Substitutions in a nanobody directed at a PilZ domain-containing protein

The target was a PilZ domain-containing protein from Pseudomonadota, or possibly one domain of it: MQTCLSAIDARHANRHDVEYQVIAQHRRLGEFPLSIGNISASCFLGTHVRSLRRGDRVSMRLPVVGWIEAHLVWASDERAGFQFERLIRIDDFTDLLAALENK

The starting nanobody, numbered sequentially along its chain, was: EVQLVESGGGLVQPGGSLRLSCTTSTSGLRVVYMGWYRQAPGKQRELVASILSGGSTDYADSMKGRFTISRDNARNTVFLEMNNLTTEDTAVYYCNAYVQITPDKLKEYWGQGTQVTVSS

Backbone model:
Amino acid sequence: MQTCLSAIDARHANRHDVEYQVIAQHRRLGEFPLSIGNISASCFLGTHVRSLRRGDRVSMRLPVVGWIEAHLVWASDERAGFQFERLIRIDDFTDLLAALENK
Amino acid sequence: EVQLVESGGGLVQPGGSLRLSCTTSTSGLRVVYMGWYRQAPGKQRELVASILSGGSTDYADSMKGRFTISRDNARNTVFLEMNNLTTEDTAVYYCNAYVQITPDKLKEYWGQGTQVTVSS
Repeated sequence: MQTCLSAIDARHANRHDVEYQVIAQHRRLGEFPLSIGNISASCFLGTHVRSLRRGDRVSMRLPVVGWIEAHLVWASDERAGFQFERLIRIDDFTDLLAALENK
Repeated sequence: EVQLVESGGGLVQPGGSLRLSCTTSTSGLRVVYMGWYRQAPGKQRELVASILSGGSTDYADSMKGRFTISRDNARNTVFLEMNNLTTEDTAVYYCNAYVQITPDKLKEYWGQGTQVTVSS
């Protein structure tokens, strides 16, 4: 399993609590809402996740970053850990956090 | 301004049917997700069914086979056909929608709820 396994992994991934909903896309579901509960440069926690399984890939549009892909690493109780397919650059991540936290 | 207006609730006998509808009024904004949740007294709100703009549906396991969700994208209206109702289906039913308010952001909206009561 990757470092994006749980909220406990946040000590090692420097995660930030957020409350943000994005448009995500999946080959089976098409376009759907994806809620983000916390985020780091490499992964994020999805909330209210029902129709995806481990290994499912999604693409989403984030402020500053634009389109980025992630895959589901774990799912439990309508929560899911996702790992980005690329690392978000530090400067972009700083600006992203400001955009997400300011809403 | 976004508003959700539910209709179709009421009193029905066990074994009966109801059709709920909910219209999401927007000023040209895209509605990505529409759904129905319900809440019985003393219980937590639970998903009943949802439908994406592309037509993909999701049903709670207990509703599968008895309830059917559909949507009219042109009118931003979602419908819930409820068949073979039992007293366990008595609850306030809430319409839920996610609306694209910017290229990057969705916002969640809820209706006021409509009461469904199943009793003899």

All structures and changes in binding described here were predicted by computation, and none was measured.

The first variant combined Y98D and P103D in CDR3, and predicted affinity fell sharply from that of the starting design, the initial baseline. Y98 had rested against target Q21 and P33, while P103 only grazed target I23 and R61. The variant could not be placed reliably on the target. Exchanging an aromatic ring for a small, charged group may have been costly, but the edits were not tested separately.

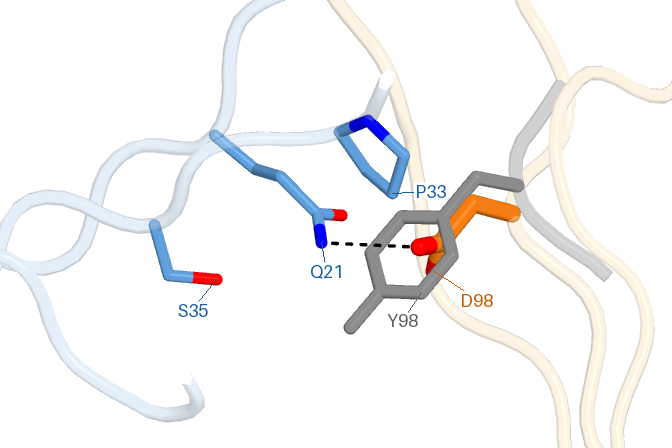
Y98D is shown with target Q21, P33 and S35, with the old side chain gray, the new one orange and target residues blue. Each close-up shows one of several predicted models, with close polar atoms joined by dashes; the description keeps to bonds found in a majority of the models.

L106A, also in CDR3, was predicted to be beneficial and became the baseline. Leucine had lain against target Q21, V22, I23 and P33. Alanine gave up P33 but kept the others, including a backbone hydrogen bond with Q21. Binder V32 now reached target I23, and binder D104 made a backbone hydrogen bond to target Y20, suggesting that the smaller side chain let its neighbours settle closer.

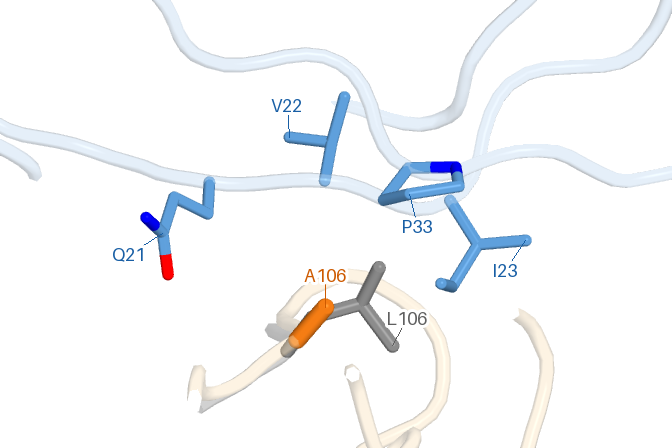
L106A is shown with target Q21, V22, I23 and P33.

Pairing D58S in CDR2 with D104N in CDR3 brought a large predicted loss. Serine gave up the salt bridge to target R50 and merely brushed S51. N104 stayed against target R61 but left P63, and its backbone bonded to I23 instead of Y20, while binder A106 no longer packed against Q21. Both edits removed a negative charge beside a target arginine, so either could have contributed.

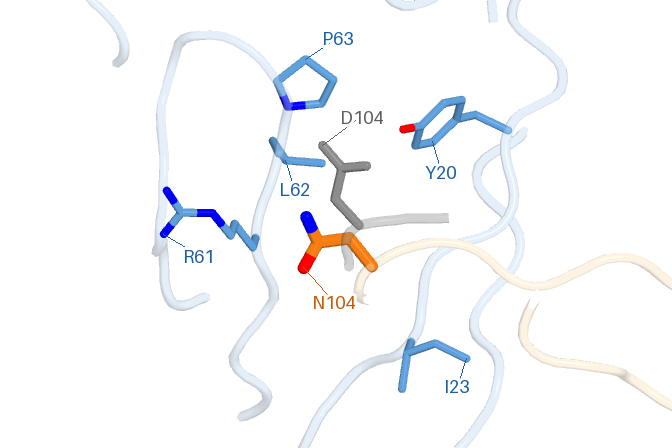
D104N is shown with target Y20, I23, R61, L62 and P63.

With Y59M in CDR2 and A106G, predicted affinity dropped steeply, and no dependable binding arrangement emerged. Y59 had made only marginal contact with target R50, whereas A106 had sat against the strand from Q21 to I23. Glycine removes the remaining methyl group and loosens the backbone, a plausible cost, although Y59M may also have mattered.

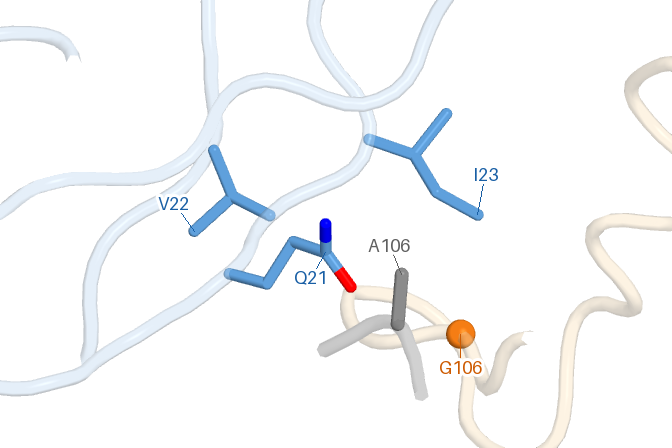
A106G is shown with target Q21, V22 and I23.

D58V with Y98R was predicted to be strongly deleterious, and the model could not settle on a complex. Valine could not reproduce the salt bridge to target R50, and arginine put a flexible, charged chain where a ring had met target Q21 and P33. Either change might explain the result.

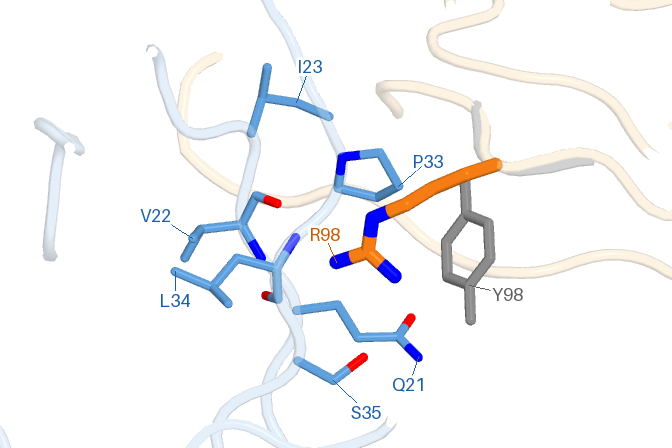
Y98R, laid onto the earlier design's pose, is shown with target Q21, V22, I23, P33, L34 and S35.

P103L alone was predicted to be neutral, so the baseline retained proline. Leucine turned a glancing contact with target R61 into proper packing. However, binder D104 lost its hydrogen bond to target Y20 and its contact with P63, and binder A106 stopped packing against Q21. The local improvement was perhaps offset along the rest of the loop.

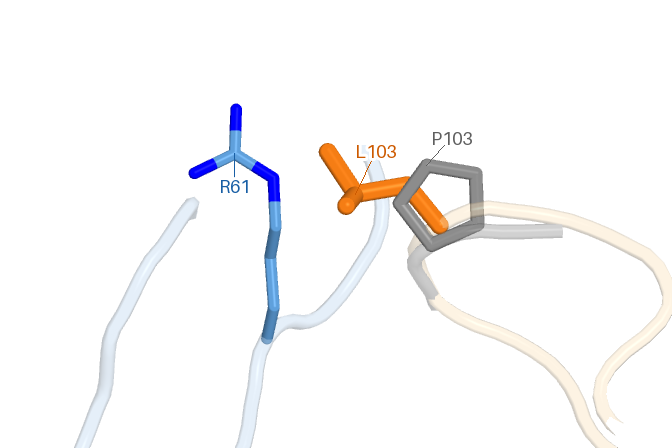
P103L is shown with target R61.

Combining D58P with A106L caused a large predicted loss and left the binding geometry uncertain. Because leucine restored the original residue against the target strand at Q21 to I23, this variant differed from the starting design only by D58P. The starting design had a defined interface, which implicated proline: it cannot pair with target R50 and may also have distorted the binder backbone.

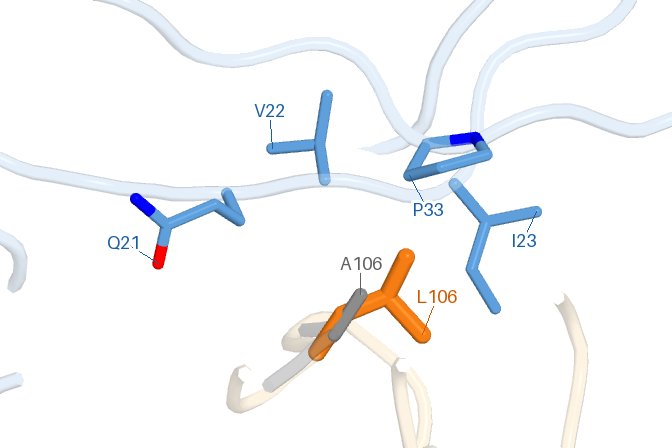
A106L is shown with target Q21, V22, I23 and P33.

Predicted affinity fell a long way with L52I in CDR2 and A106H, and no credible complex was obtained. L52 had lain against target L29 and F32, a hydrophobic patch that isoleucine, branching nearer the backbone, might fit differently. Histidine added a polar ring where alanine had met target Q21, V22 and I23. Their effects could not be separated.

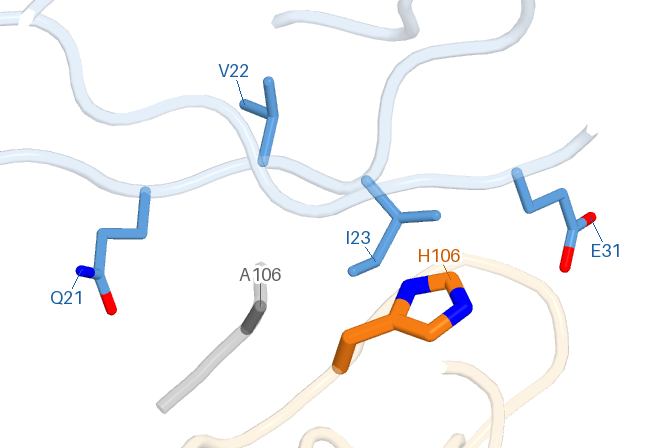
A106H is shown with target Q21, V22, I23 and E31.

L52K on its own was predicted to be highly deleterious. With lysine in place of the leucine that had covered target L29 and F32, the nanobody had no well-supported position on the target. A charged amine is probably a poor partner for these nonpolar side chains, since burying it would strip away water without supplying an opposite charge.

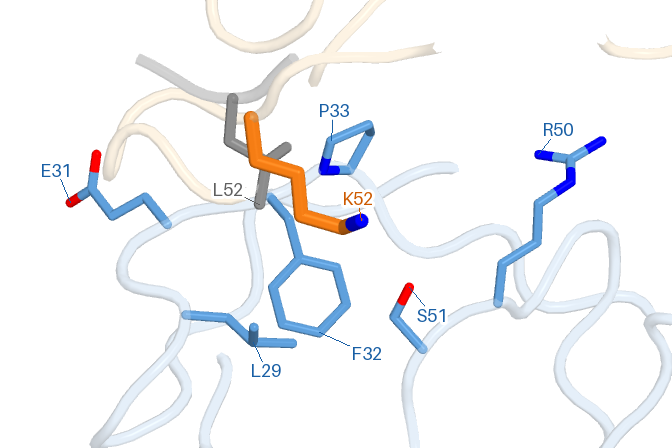
L52K is shown with target L29, E31, F32, P33, R50 and S51.

R30F in CDR1 together with L52F also gave a large predicted loss, again without a reliable complex. The first edit removed the charge that had paired with target E31, and the second put a bulkier ring against target L29 and F32. Isoleucine and phenylalanine had each been accompanied by another edit, so a need for leucine's particular shape at binder position 52 remained only a possibility.

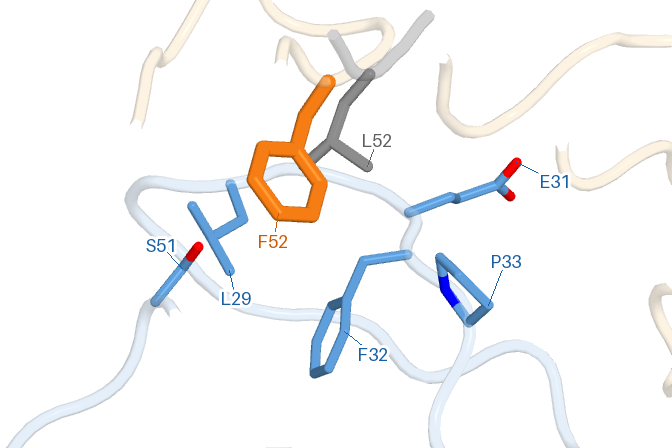
L52F is shown with target L29, E31, F32, P33, R50 and S51.

The single CDR1 edit Y33H lowered predicted affinity markedly. Histidine lay against target P33 just as tyrosine had, so the contacts did not explain the difference. Proline rings stack favorably on aromatic faces, and the smaller, more polar imidazole may have offered a poorer surface.

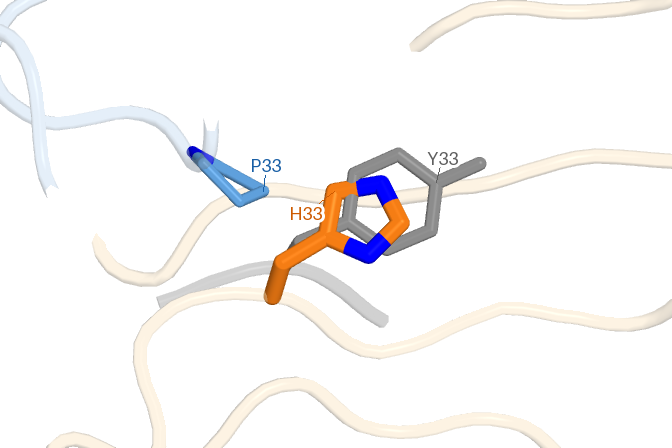
Y33H is shown with target P33.

Predicted affinity rose with V32I in CDR1 and K105R in CDR3, and both entered the baseline. I32 kept the contact with target I23 and exchanged E31 and F32 for P33. R105 stayed against target Y20 and added a hydrogen bond to the backbone of Q21. Binder D104 now bonded to the backbone of target I23 instead of Y20 and left P63, while binder A106 lost its backbone bond with Q21. The gain belonged to the pair, which apparently reseated CDR3 along the target strand.

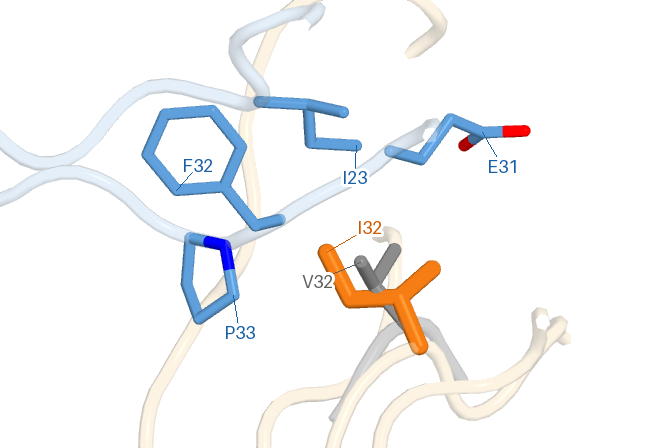
V32I is shown with target I23, E31, F32 and P33.

Y98F with V99I, both in CDR3, left predicted affinity essentially unchanged and was not retained. Phenylalanine met target P33 as tyrosine had, and neither residue at position 99 made a persistent target contact, although binder I32 lost touch with P33. The tyrosine hydroxyl therefore appeared dispensable, at least in this combination.

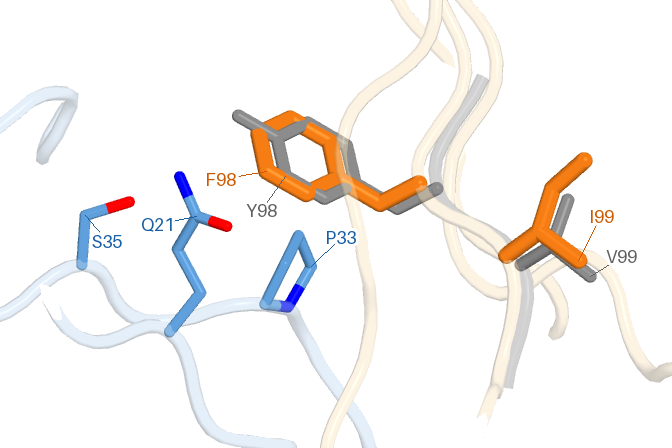
Y98F and V99I are shown with target Q21, P33 and S35.

Q100Y, a single edit in CDR3, was predicted to be strongly deleterious. Tyrosine preserved glutamine's packing against target I23 and even added a hydrogen bond to target E31, so the contacts offered no explanation. The large ring may have been hard to accommodate, and an extra hydrogen bond was evidently no guarantee of a predicted gain.

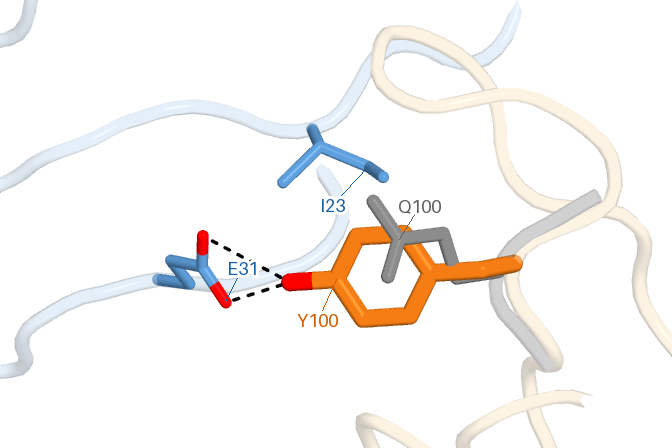
Q100Y is shown with target I23 and E31.

A large predicted loss followed D58S with Y98L, for which the complex could not be modelled with confidence. D58 had both packed against target R50 and paired with its charge, and Y98 had presented a flat ring to target P33. Serine lacked the charge and leucine the ring. The result echoed earlier variants at both positions without distinguishing between them.

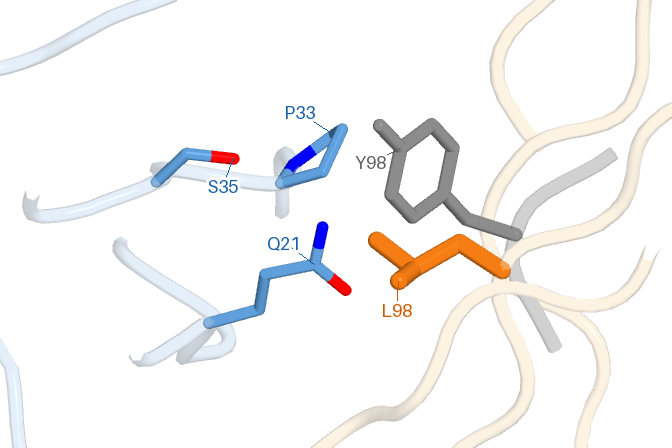
Y98L is shown with target Q21, P33 and S35.

S53V and S56V in CDR2 were together predicted to be beneficial, and both were carried forward. Position 53, previously without a lasting contact, now lightly touched target E31, while position 56 went from grazing target L29 to packing against it. Extending the nonpolar cover of L29, already contacted by binder L52, was a plausible source of the gain, although neither valine was tested alone.

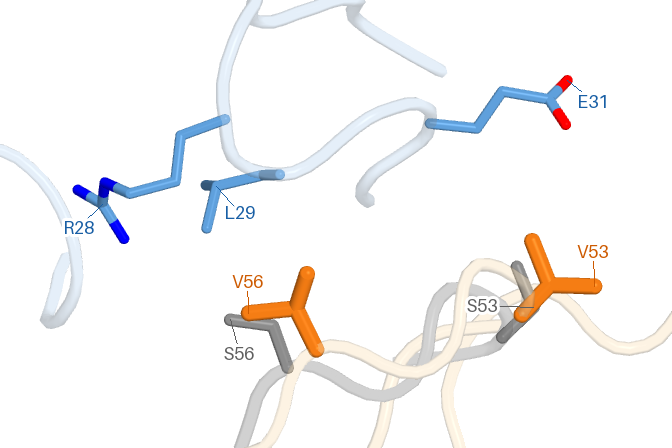
S56V and S53V are shown with target R28, L29 and E31.

With R30F and R105N, predicted affinity fell substantially. F30 only skimmed target E31, with which arginine had formed a salt bridge. N105 remained against target Y20 and hydrogen-bonded to it, but lost the bond to the Q21 backbone, which binder A106 picked up again. Those polar contacts apparently did not make up for the two arginines.

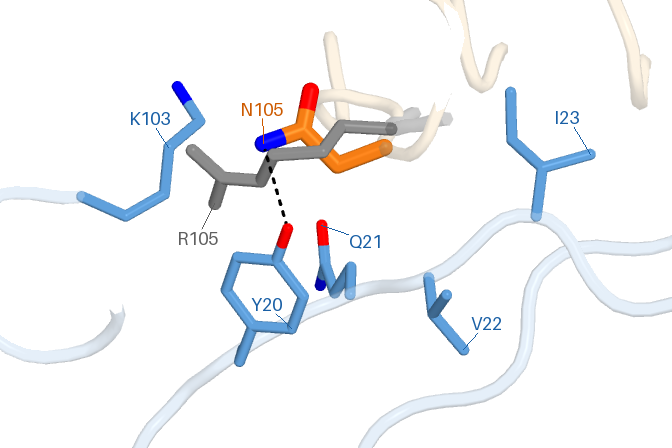
R105N is shown with target Y20, Q21, V22, I23 and K103.

R30T with V56M produced a predicted loss and was set aside. Threonine had no stable target contact, whereas methionine still packed against target L29, and binder R105 gained a hydrogen bond to target Y20. The missing salt bridge to target E31 was the likelier cause, consistent with both R30F variants, but a cost from methionine could not be excluded.

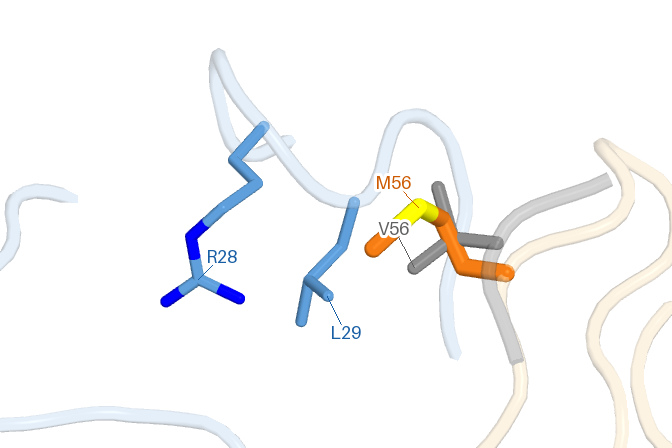
V56M is shown with target R28 and L29.

The best design carried V32I, S53V, S56V, K105R and L106A, with a confidently modelled interface and a large predicted gain over the start. Its sequence was: EVQLVESGGGLVQPGGSLRLSCTTSTSGLRVIYMGWYRQAPGKQRELVASILVGGVTDYADSMKGRFTISRDNARNTVFLEMNNLTTEDTAVYYCNAYVQITPDRAKEYWGQGTQVTVSS

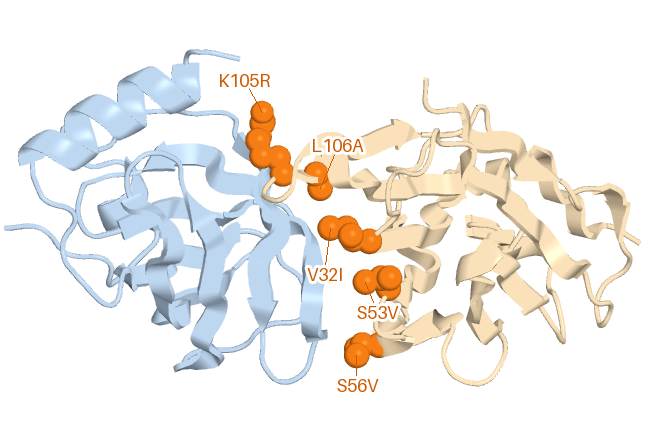
The final complex is shown with the target pale blue, the binder pale orange and side chains differing from the start as orange spheres.

Overall, the predictions favored a nonpolar center flanked by complementary charges. Target P33 was best served by six-membered aromatic rings, tyrosine at binder position 33 and tyrosine or phenylalanine at 98, with I32 bridging to target I23. Target L29 and F32 suited leucine at 52, with V56 adding cover on L29, and V53 nearby. Along the target strand from Y20 to I23, the predictions favored Q100, a long basic residue at 105, a compact alanine at 106 and backbone hydrogen bonding from CDR3.

At the edges, binder R30, D58 and D104 paired with target E31, R50 and R61, respectively, with framework L47 also resting on R50. Every variant that removed one of these charges lost predicted affinity, although each carried another edit. The predictions argued against those removals, and most directly against lysine at binder position 52, histidine at 33, tyrosine at 100 and proline at 58.